The target is a tail assembly chaperone.

Target sequence: MAVQRYGFIFKAPGMQFLTHNGRLESDTFAATLCGVAGVEEAVLVAQELLTRHVQLIELCGAFSEAEVEQVRAAIDDRIPVAAVHYSAETRQRLQQLSD

Starting nanobody binder, numbered sequentially along its chain: EVQLVESGGGVVQPGGSLRLSCAASGFTFSDYNMHWVRQAPGKGPEWVSSISRDGGFTLYADSVKGRFTISRDNSKNTLYLQMNSLRPEDTALYYCARTKPGSPTAPIDIDGFDYSSQGTLVTVSS

The predicted pose of the binder on its target:
């Protein structure tokens, strides 16, 4: 796998992409992490990441399949967009959380 | 070669309106998200609004939401900010900006933008 520059987008209430972001990097790898409150913000973040030559965008499990497709369309599918998928067991355990 | 030139600033009373324009040249305008950032006297820069490449998605800072409208015309390479219900705290130098290309290590914040050199001054006073 040759991915050396990627972005990860989290969707959660109260996030704003210009406030809640960070980076992890080594000599040969860079990851940009961005928090957004909704898919509209995620679209803008994906376009920002494309402009910064990110090679892969990963979306957390809070994005629906329709929202993932909105992100892909917003960048004309120029780079891969992948989403976290939960197994049925994982989804069940998450649904058991209170609050 | 990249140029962003604002216009439309001025002095208005509280409750007034202004429309800012930003003419872009030297790059493919429709390939970039565009942004408005302002800097009030004695303060650091404050993000105001962003618009997606095709104009289909817009975001606003809470302080301007409902009062300001960002738009763009890709056929004219121009970005706009319609400012209504202006308040004294909107007084600032307003800059248009694009996302700085090329560096994956640039922060995703206002430090990662290419700004106009001058900005346009908006003064809201009674």
């Amino acid at each position: 796998m040759a991915v050396q520059r990627y972005g990860f987008i989290f969707k959660a209430p109260g996030m704003q992409f210009l406030t809640h972001n960070g980076r992890l990097e080594s000599d040969t790898f860079a990851a940009t992490l961005c928090g957004v409150a909704g898919v509209e913000e995620a679209v803008l973040v994906a376009q920002e990441l494309l402009t910064r030559h990110v090679q892969l965008i990963e979306l957390c499990g809070a994005f629906s399949e329709a929202e993932v497709e909105q992100v892909r369309a917003a960048i004309d599918d120029r780079i891969p967009v992948a989403a976290v998928h939960y197994s049925a067991e994982t989804r069940q355990r998450l649904q058991q959380l209170s609050d | 070669e990249v140029q962003l030139v604002e216009s439309g600033g001025g002095v208005v009373q509280p409750g007034g309106s202004l429309r800012l324009s930003c003419a872009a040249s030297g790059f493919t305008f429709s390939d970039y998200n565009m942004h408005w950032v302002r800097q009030a006297p004695g303060k650091g820069p404050e993000w105001v609004s962003s618009i997606s490449r095709d104009g289909g998605f817009t975001l606003y800072a809470d302080s301007v939401k409902g009062r300001f409208t960002i738009s763009r015309d890709n056929s004219k390479n121009t970005l706009y900010l319609q400012m209504n219900s202006l308040r004294p705290e909107d007084t600032a130098l307003y800059y248009c900006a694009r996302t700085k290309p090329g560096s994956p290590t640039a922060p995703i914040d206002i430090d990662g933008f290419d700004y106009s050199s001058q900005g346009t001054l908006v003064t809201v006073s009674s």

All structures and binding outcomes here are computed predictions, not measurements.

## Trial 1: Asn33

Problem: Is tyrosine in place of the binder's Asn33 harmful or helpful?

Solution: Harmful, according to the prediction. Asparagine hydrogen-bonds to the backbone of target Leu44, whereas the tyrosine variant cannot be placed reliably. A large ring may not fit so close to the target's helix. The starting design remains the baseline.

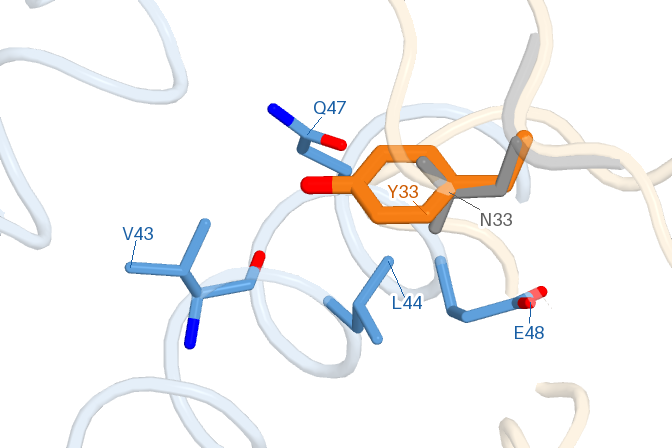
Tyrosine (orange) in place of Asn33 (gray), laid onto the earlier pose, with target Val43, Leu44, Gln47 and Glu48 (blue). Each close-up shows one of several predicted models, with close polar atoms joined by dashes; some don't hold up in repeat predictions, and the text doesn't count them.

## Trial 2: Phe57

Problem: Is binding gained or reduced with alanine in place of the binder's Phe57?

Solution: Neither; predicted binding is about the same. Phenylalanine rests against target Glu40 and Val43, while alanine reaches only Glu40, so the ring seems to add little here. The baseline keeps phenylalanine.

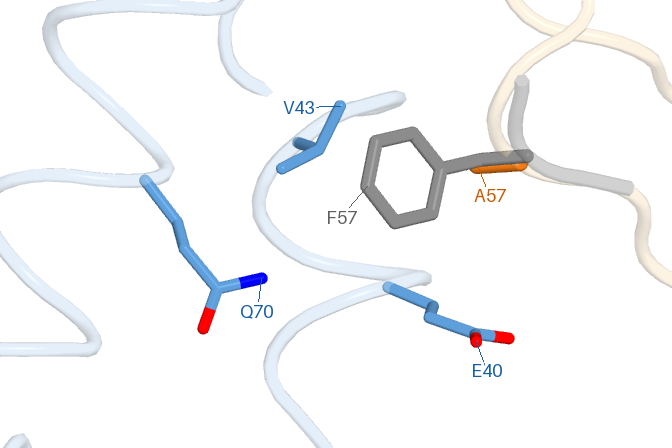
Alanine in place of Phe57, with target Glu40, Val43 and Gln70.

## Trial 3: Ile108

Problem: What consequence does phenylalanine in place of the binder's Ile108 have for binding?

Solution: Predicted binding becomes stronger. Isoleucine touches target Thr32, Cys34, Leu49 and Arg52. Phenylalanine gives up Leu49 but adds target Phe17, Leu18, Asn21 and Glu48, and its broader ring probably covers this partly hydrophobic surface more fully. Elsewhere, binder Trp47 now meets target Gln16, and binder Pro104 meets target Arg52. This variant becomes the baseline.

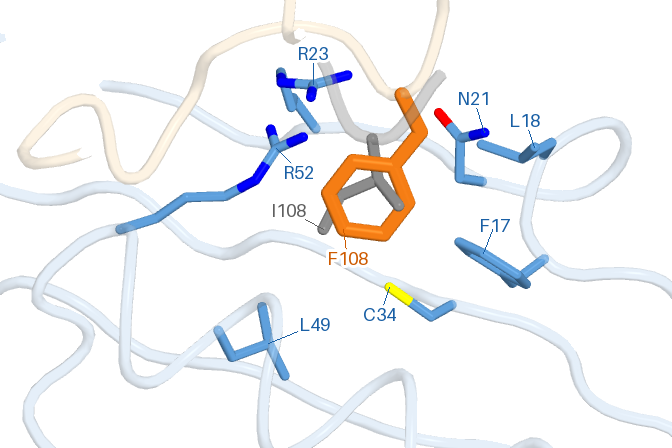
Phenylalanine in place of Ile108, with target Phe17, Leu18, Asn21, Cys34, Leu49 and Arg52.

## Trial 4: Lys100 and Pro107

Problem: Judge the binder with glutamine in place of Lys100 and asparagine in place of Pro107: does binding drop?

Solution: Yes, it is predicted to drop. Both original residues only graze the target, as does the glutamine. Asn107 gains a hydrogen bond from its backbone to target Arg52, but binder Thr99 loses its packing against target Thr51 and Arg52, and binder Gly102 loses its backbone bond to Thr51. These losses may outweigh the gain, though neither substitution can be blamed alone. Both are set aside.

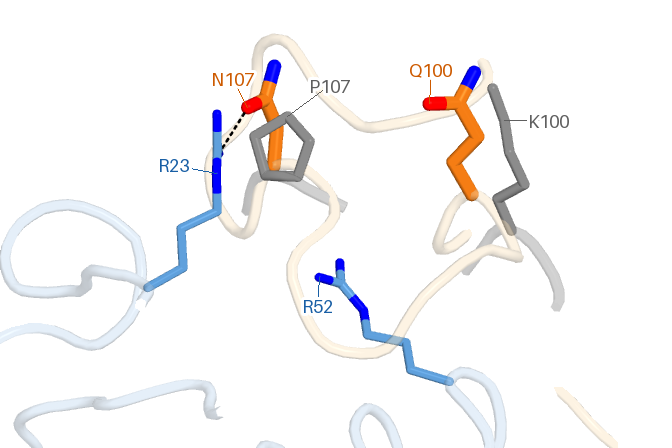
Glutamine in place of Lys100 and asparagine in place of Pro107, with target Arg23 and Arg52.

## Trial 5: Tyr32

Problem: Is tryptophan in place of the binder's Tyr32 harmful or helpful?

Solution: Very harmful, the prediction suggests. Tyrosine lies against target Thr51, and with tryptophan no dependable pose emerges. The double ring may be too large for this spot, but there are no reliable contacts to confirm that. Tyr32 stays.

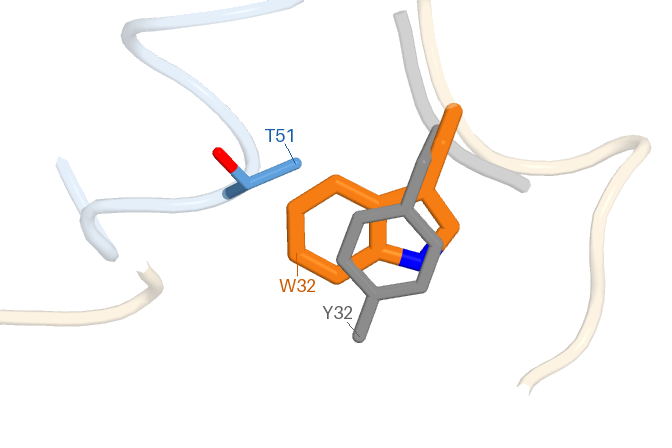
Tryptophan in place of Tyr32, with target Thr51.

## Trial 6: Pro104

Problem: Is binding gained or reduced with asparagine in place of the binder's Pro104?

Solution: Gained, as modelled. Proline contacts target Arg5 and Arg52, and its backbone bonds to target Thr32. Asparagine keeps only Arg5 of these, but hydrogen-bonds to target Arg23 through both backbone and side chain. A flexible, polar residue plausibly suits this arginine-rich patch.

Binder Thr105 also trades its contacts with target Arg23 and Glu25 for hydrogen bonds to Arg52, and binder Asp31 gains a salt bridge with target Arg78, so the benefit may be spread out. Asn104 joins the baseline.

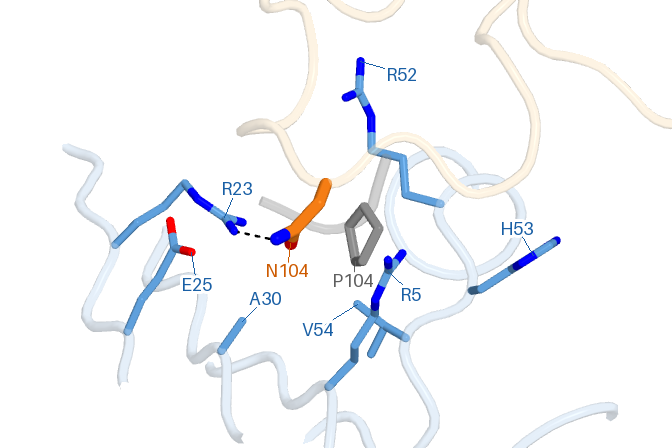
Asparagine in place of Pro104, with target Arg5, Arg23, Glu25 and Arg52.

## Trial 7: Asn33

Problem: What consequence does lysine in place of the binder's Asn33 have for binding?

Solution: Predicted binding becomes much weaker. In the baseline, asparagine hydrogen-bonds to target Glu48 and the backbone of target Leu44. With lysine the binder sits differently, and this position meets target Gln16, Leu18 and Thr19. Although its charge complements Glu48, lysine is probably too long for the original site. The baseline stands.

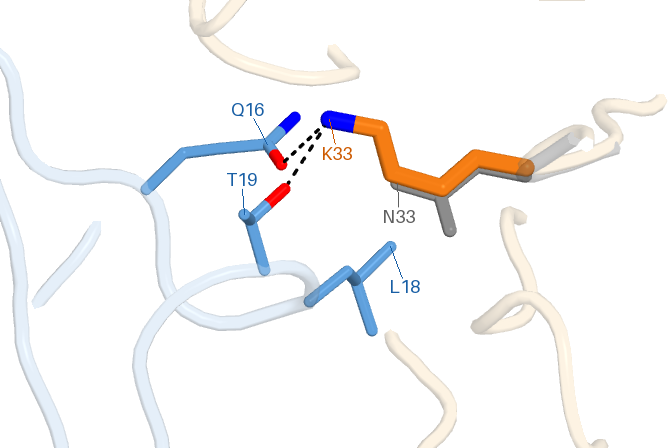
Lysine in place of Asn33, with the earlier binder overlaid on the variant's pose near target Gln16, Leu18 and Thr19.

## Trial 8: Asp31

Problem: Judge the binder with glutamine in place of Asp31: does binding drop?

Solution: No, it holds roughly steady in the prediction. Aspartate forms a salt bridge with target Arg78, while neutral glutamine merely brushes target Thr51. The bridge seems to be worth little, as is common where water competes for charged groups. The baseline retains Asp31.

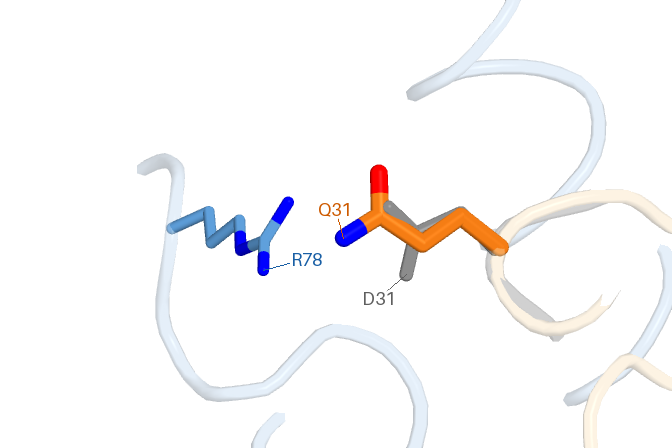
Glutamine in place of Asp31, with target Arg78.

## Trial 9: Phe108

Problem: Is valine in place of the binder's Phe108 harmful or helpful?

Solution: Harmful to predicted binding. The baseline's ring nestles among target Phe17, Leu18, Leu44 and Glu48, and the residue's backbone bonds to Glu48. Valine scarcely reaches Leu18, and neighbouring binder Pro107 loses target Cys34 and Leu49. Together with the isoleucine comparison, this suggests that the site needs bulk as well as hydrophobicity. Phe108 is kept.

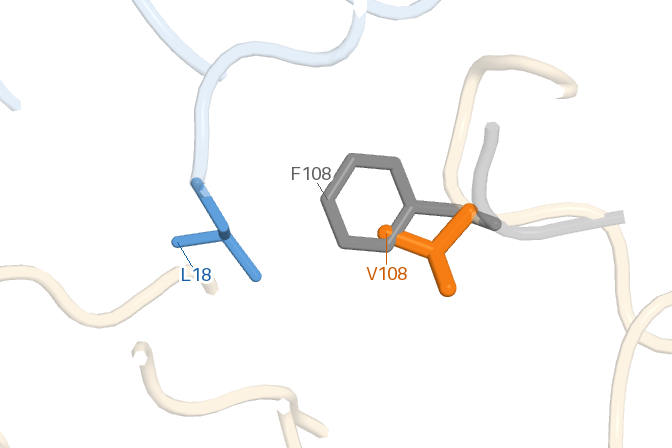
Valine in place of Phe108, with the earlier binder overlaid on the variant's pose near target Leu18.

## Trial 10: Phe57

Problem: Is binding gained or reduced with tyrosine in place of the binder's Phe57?

Solution: Reduced, as computed. In this baseline phenylalanine touches target Glu40, Glu41 and Leu44, whereas tyrosine touches Glu40 and Val43. Binder Asp31, Arg53 and Pro107 also lose contacts with target Arg78, Ala74 and Cys34, respectively. Since alanine is tolerated in an earlier baseline, the cost may come from accommodating the extra hydroxyl rather than from lost ring packing. Phe57 stays.

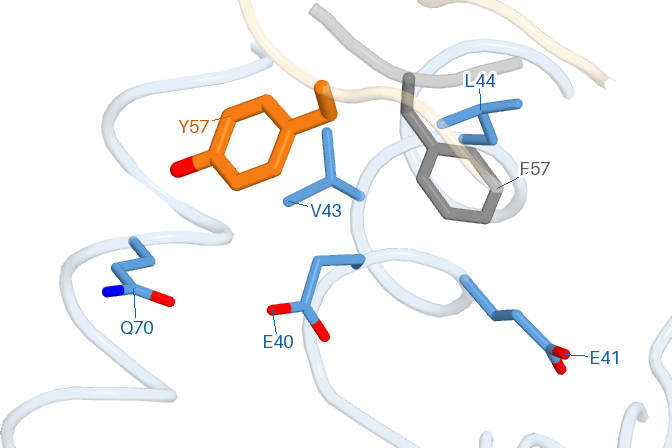
Tyrosine in place of Phe57, with target Glu40, Glu41, Val43 and Leu44.

## Trial 11: Gly102

Problem: What consequence does arginine in place of the binder's Gly102 have for binding?

Solution: Modelled binding becomes far weaker. Glycine's backbone hydrogen-bonds to target Arg5 and to the backbone of target Thr51. Arginine finds no lasting partner, and the binder adopts another pose. Such a close backbone approach probably leaves little room for a long side chain, especially a positive one near Arg5. Gly102 is kept.

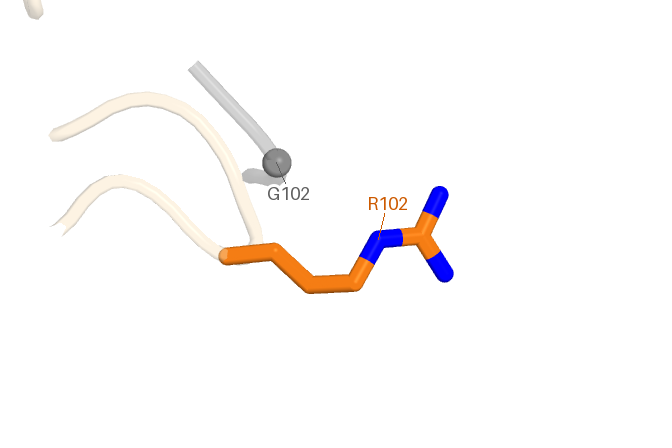
Arginine in place of Gly102, with the earlier binder overlaid on the variant's pose and no target residue near enough to draw.

## Trial 12: Arg53

Problem: Judge the binder with glutamate in place of Arg53: does binding drop?

Solution: No, predicted binding stays about level. Arginine hydrogen-bonds with target Gln47 and Ala74 and forms a salt bridge with target Asp76, though it lies near the like charge of target Arg78. Glutamate makes no consistent contact, and the pose changes. The contacts do not explain why this costs so little. The baseline is unchanged.

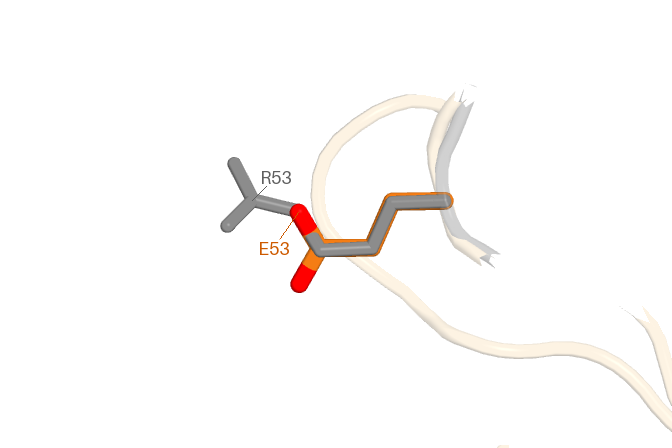
Glutamate in place of Arg53, with the earlier binder overlaid on the variant's pose and no target residue near enough to draw.

## Trial 13: Pro107

Problem: Is aspartate in place of the binder's Pro107 harmful or helpful?

Solution: Harmful, by prediction. Proline now sits against target Thr32, Cys34, Glu48 and Leu49. In a different pose, aspartate bonds to the backbones of target Phe17 and Leu18 but approaches the negative charge of target Glu41. A carboxylate likely suits proline's site poorly, since that site is partly nonpolar and already acidic. Pro107 remains.

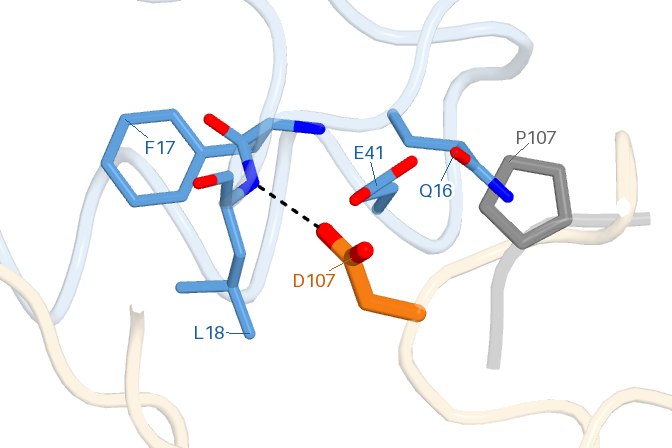
Aspartate in place of Pro107, with the earlier binder overlaid on the variant's pose near target Gln16, Phe17, Leu18 and Glu41.

## Trial 14: Thr105

Problem: Is binding gained or reduced with glutamine in place of the binder's Thr105?

Solution: Reduced, in the model. Threonine hydrogen-bonds to target Arg52 through both backbone and side chain, and glutamine keeps only the backbone bond. The short side chain seems to place its hydroxyl where a longer amide cannot easily sit. The baseline keeps Thr105.

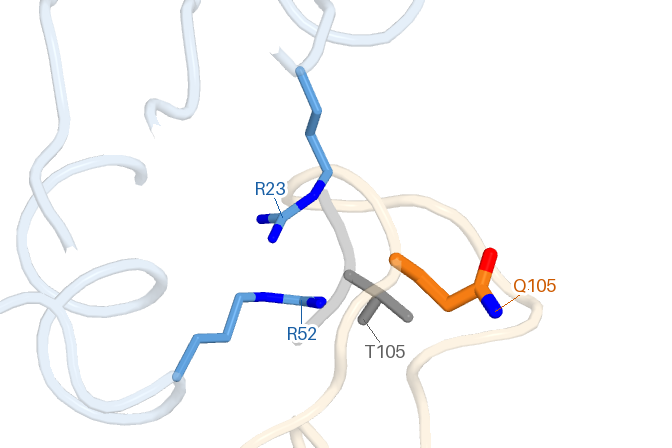
Glutamine in place of Thr105, with target Arg23 and Arg52.

## Trial 15: Ile51 and Asn104

Problem: What consequence do methionine in place of the binder's Ile51 and tyrosine in place of its Asn104 have for binding?

Solution: Binding is expected to weaken. Either residue at position 51 only skims target Leu44. Tyrosine adds contacts with target Ala30 and Arg52 but forfeits asparagine's hydrogen bonds to target Arg23. Binder Ser103 gains a bond to Arg52, while binder Thr105 loses its bonds there. The rearranged loop is a plausible cause, although the two substitutions are not tested separately. Neither is carried forward.

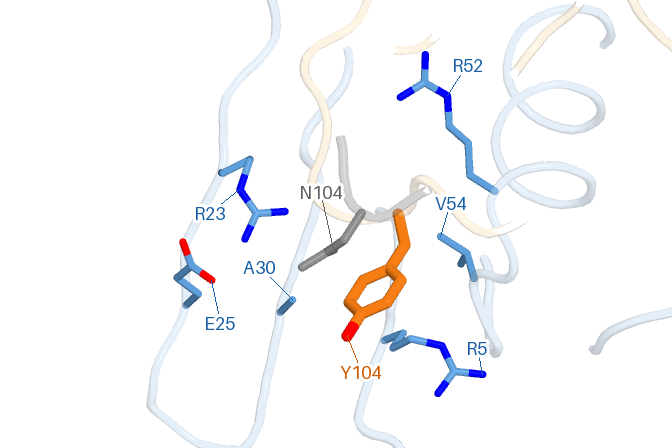
Tyrosine in place of Asn104, with target Arg5, Arg23, Ala30 and Arg52.

## Trial 16: Pro107

Problem: Judge the binder with tyrosine in place of Pro107: does binding drop?

Solution: Yes, predicted binding drops sharply. Tyrosine leaves proline's site around target Cys34 and Leu49 for target Glu41 and Leu44. As the pose shifts, binder Asp31 loses its salt bridge and binder Arg53 loses its backbone bond to target Gln47. Proline's compact, rigid ring may both fit the site and shape the loop. It stays in the baseline.

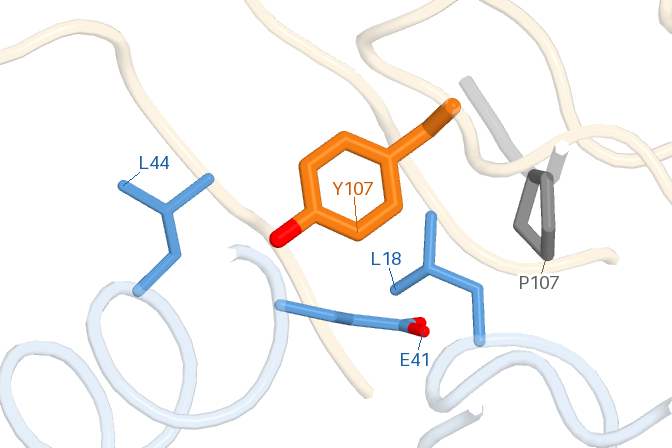
Tyrosine in place of Pro107, with the earlier binder overlaid on the variant's pose near target Leu18, Glu41 and Leu44.

## Trial 17: Arg53

Problem: Is leucine in place of the binder's Arg53 harmful or helpful?

Solution: Harmful, the computation suggests. Arginine's links to target Gln47, Ala74 and Asp76 disappear, the binder sits differently, and leucine holds no stable contact. Glutamate loses the same links without a clear penalty, so their loss is not a sufficient explanation. The position may simply prefer a charged or polar residue. Arg53 is kept.

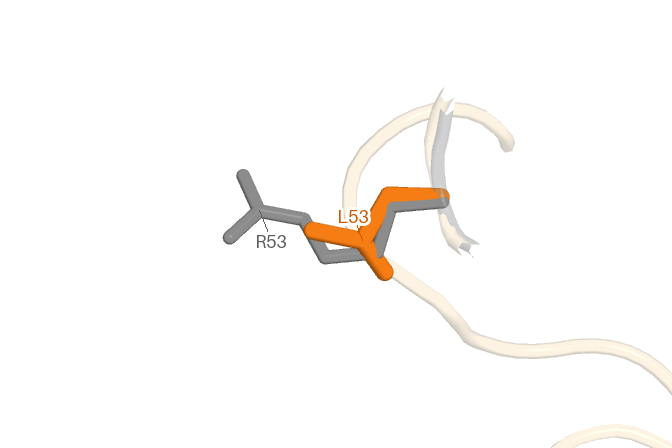
Leucine in place of Arg53, with the earlier binder overlaid on the variant's pose and no target residue near enough to draw.

## Trial 18: Asn33 and Ala106

Problem: Is binding gained or reduced with serine in place of the binder's Asn33 and aspartate in place of its Ala106?

Solution: Gained, according to the prediction. Serine keeps the hydrogen bond to target Glu48 but gives up the one to target Leu44. Aspartate preserves alanine's backbone bond to target Arg52 and adds packing against target Asn21 and Arg23. Its negative charge may suit the nearby arginines, although no salt bridge is modelled. Neither substitution can take the credit alone, and both enter the baseline.

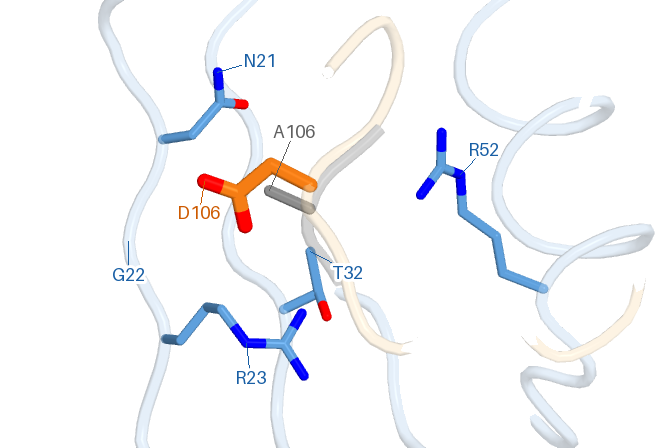
Aspartate in place of Ala106, with target Asn21, Arg23 and Arg52.

## Trial 19: Ser33

Problem: What consequence does arginine in place of the binder's Ser33 have for binding?

Solution: Predicted binding becomes much weaker. Serine hydrogen-bonds to target Glu48, whereas the arginine variant yields no trustworthy arrangement. As with tyrosine and lysine, excess size is the likely difficulty. Ser33 stays.

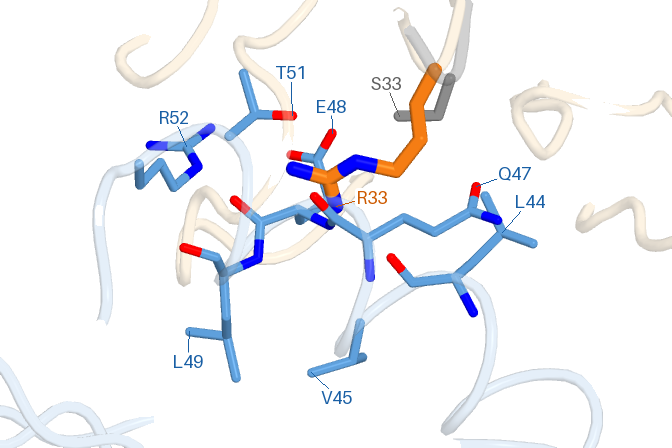
Arginine in place of Ser33, laid onto the earlier pose, with target Leu44, Gln47, Glu48 and Thr51.

## What the target favors

The best design is the baseline from trial 18, which carries Ser33, Asn104, Asp106 and Phe108. It is predicted to bind far better than the start, and its interface is modelled with confidence.

Final sequence: EVQLVESGGGVVQPGGSLRLSCAASGFTFSDYSMHWVRQAPGKGPEWVSSISRDGGFTLYADSVKGRFTISRDNSKNTLYLQMNSLRPEDTALYYCARTKPGSNTDPFDIDGFDYSSQGTLVTVSS

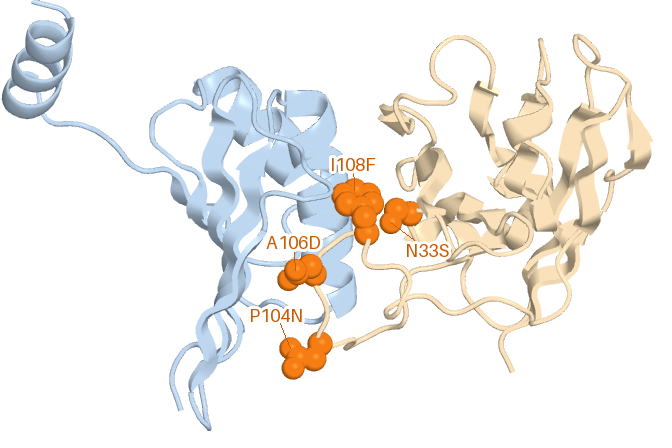
The final complex, with the target pale blue, the binder pale orange and the side chains that differ from the start as orange spheres.

The predictions favor a binder whose long loop combines hydrophobic packing with well-placed hydrogen bonds. The packing comes from a large aromatic residue at binder position 108, against target Phe17, Leu18 and Leu44, and a compact proline at 107, against target Cys34 and Leu49. Facing target Arg5, Arg23 and Arg52, the favored binder residues are small or polar: glycine at 102, asparagine at 104 and threonine at 105. Aspartate at 106 fits this pattern, though it is tested only alongside serine at 33.

Along the target's helix, Glu48 takes hydrogen bonds from binder Ser33, His35 and Thr99, and the predictions favor a short polar side chain at 33. Beside it, tyrosine at binder position 32 is much preferred to tryptophan. The binder's Asp31 salt bridge and Phe57 ring appear dispensable, and its position 53 tolerates either charge, albeit in different poses.

The predictions argue most strongly against bulky replacements at binder positions 32, 33, 102 and 107. They also disfavor a smaller aliphatic residue at 108, aspartate at 107, glutamine at 105, tyrosine at 57 and leucine at 53.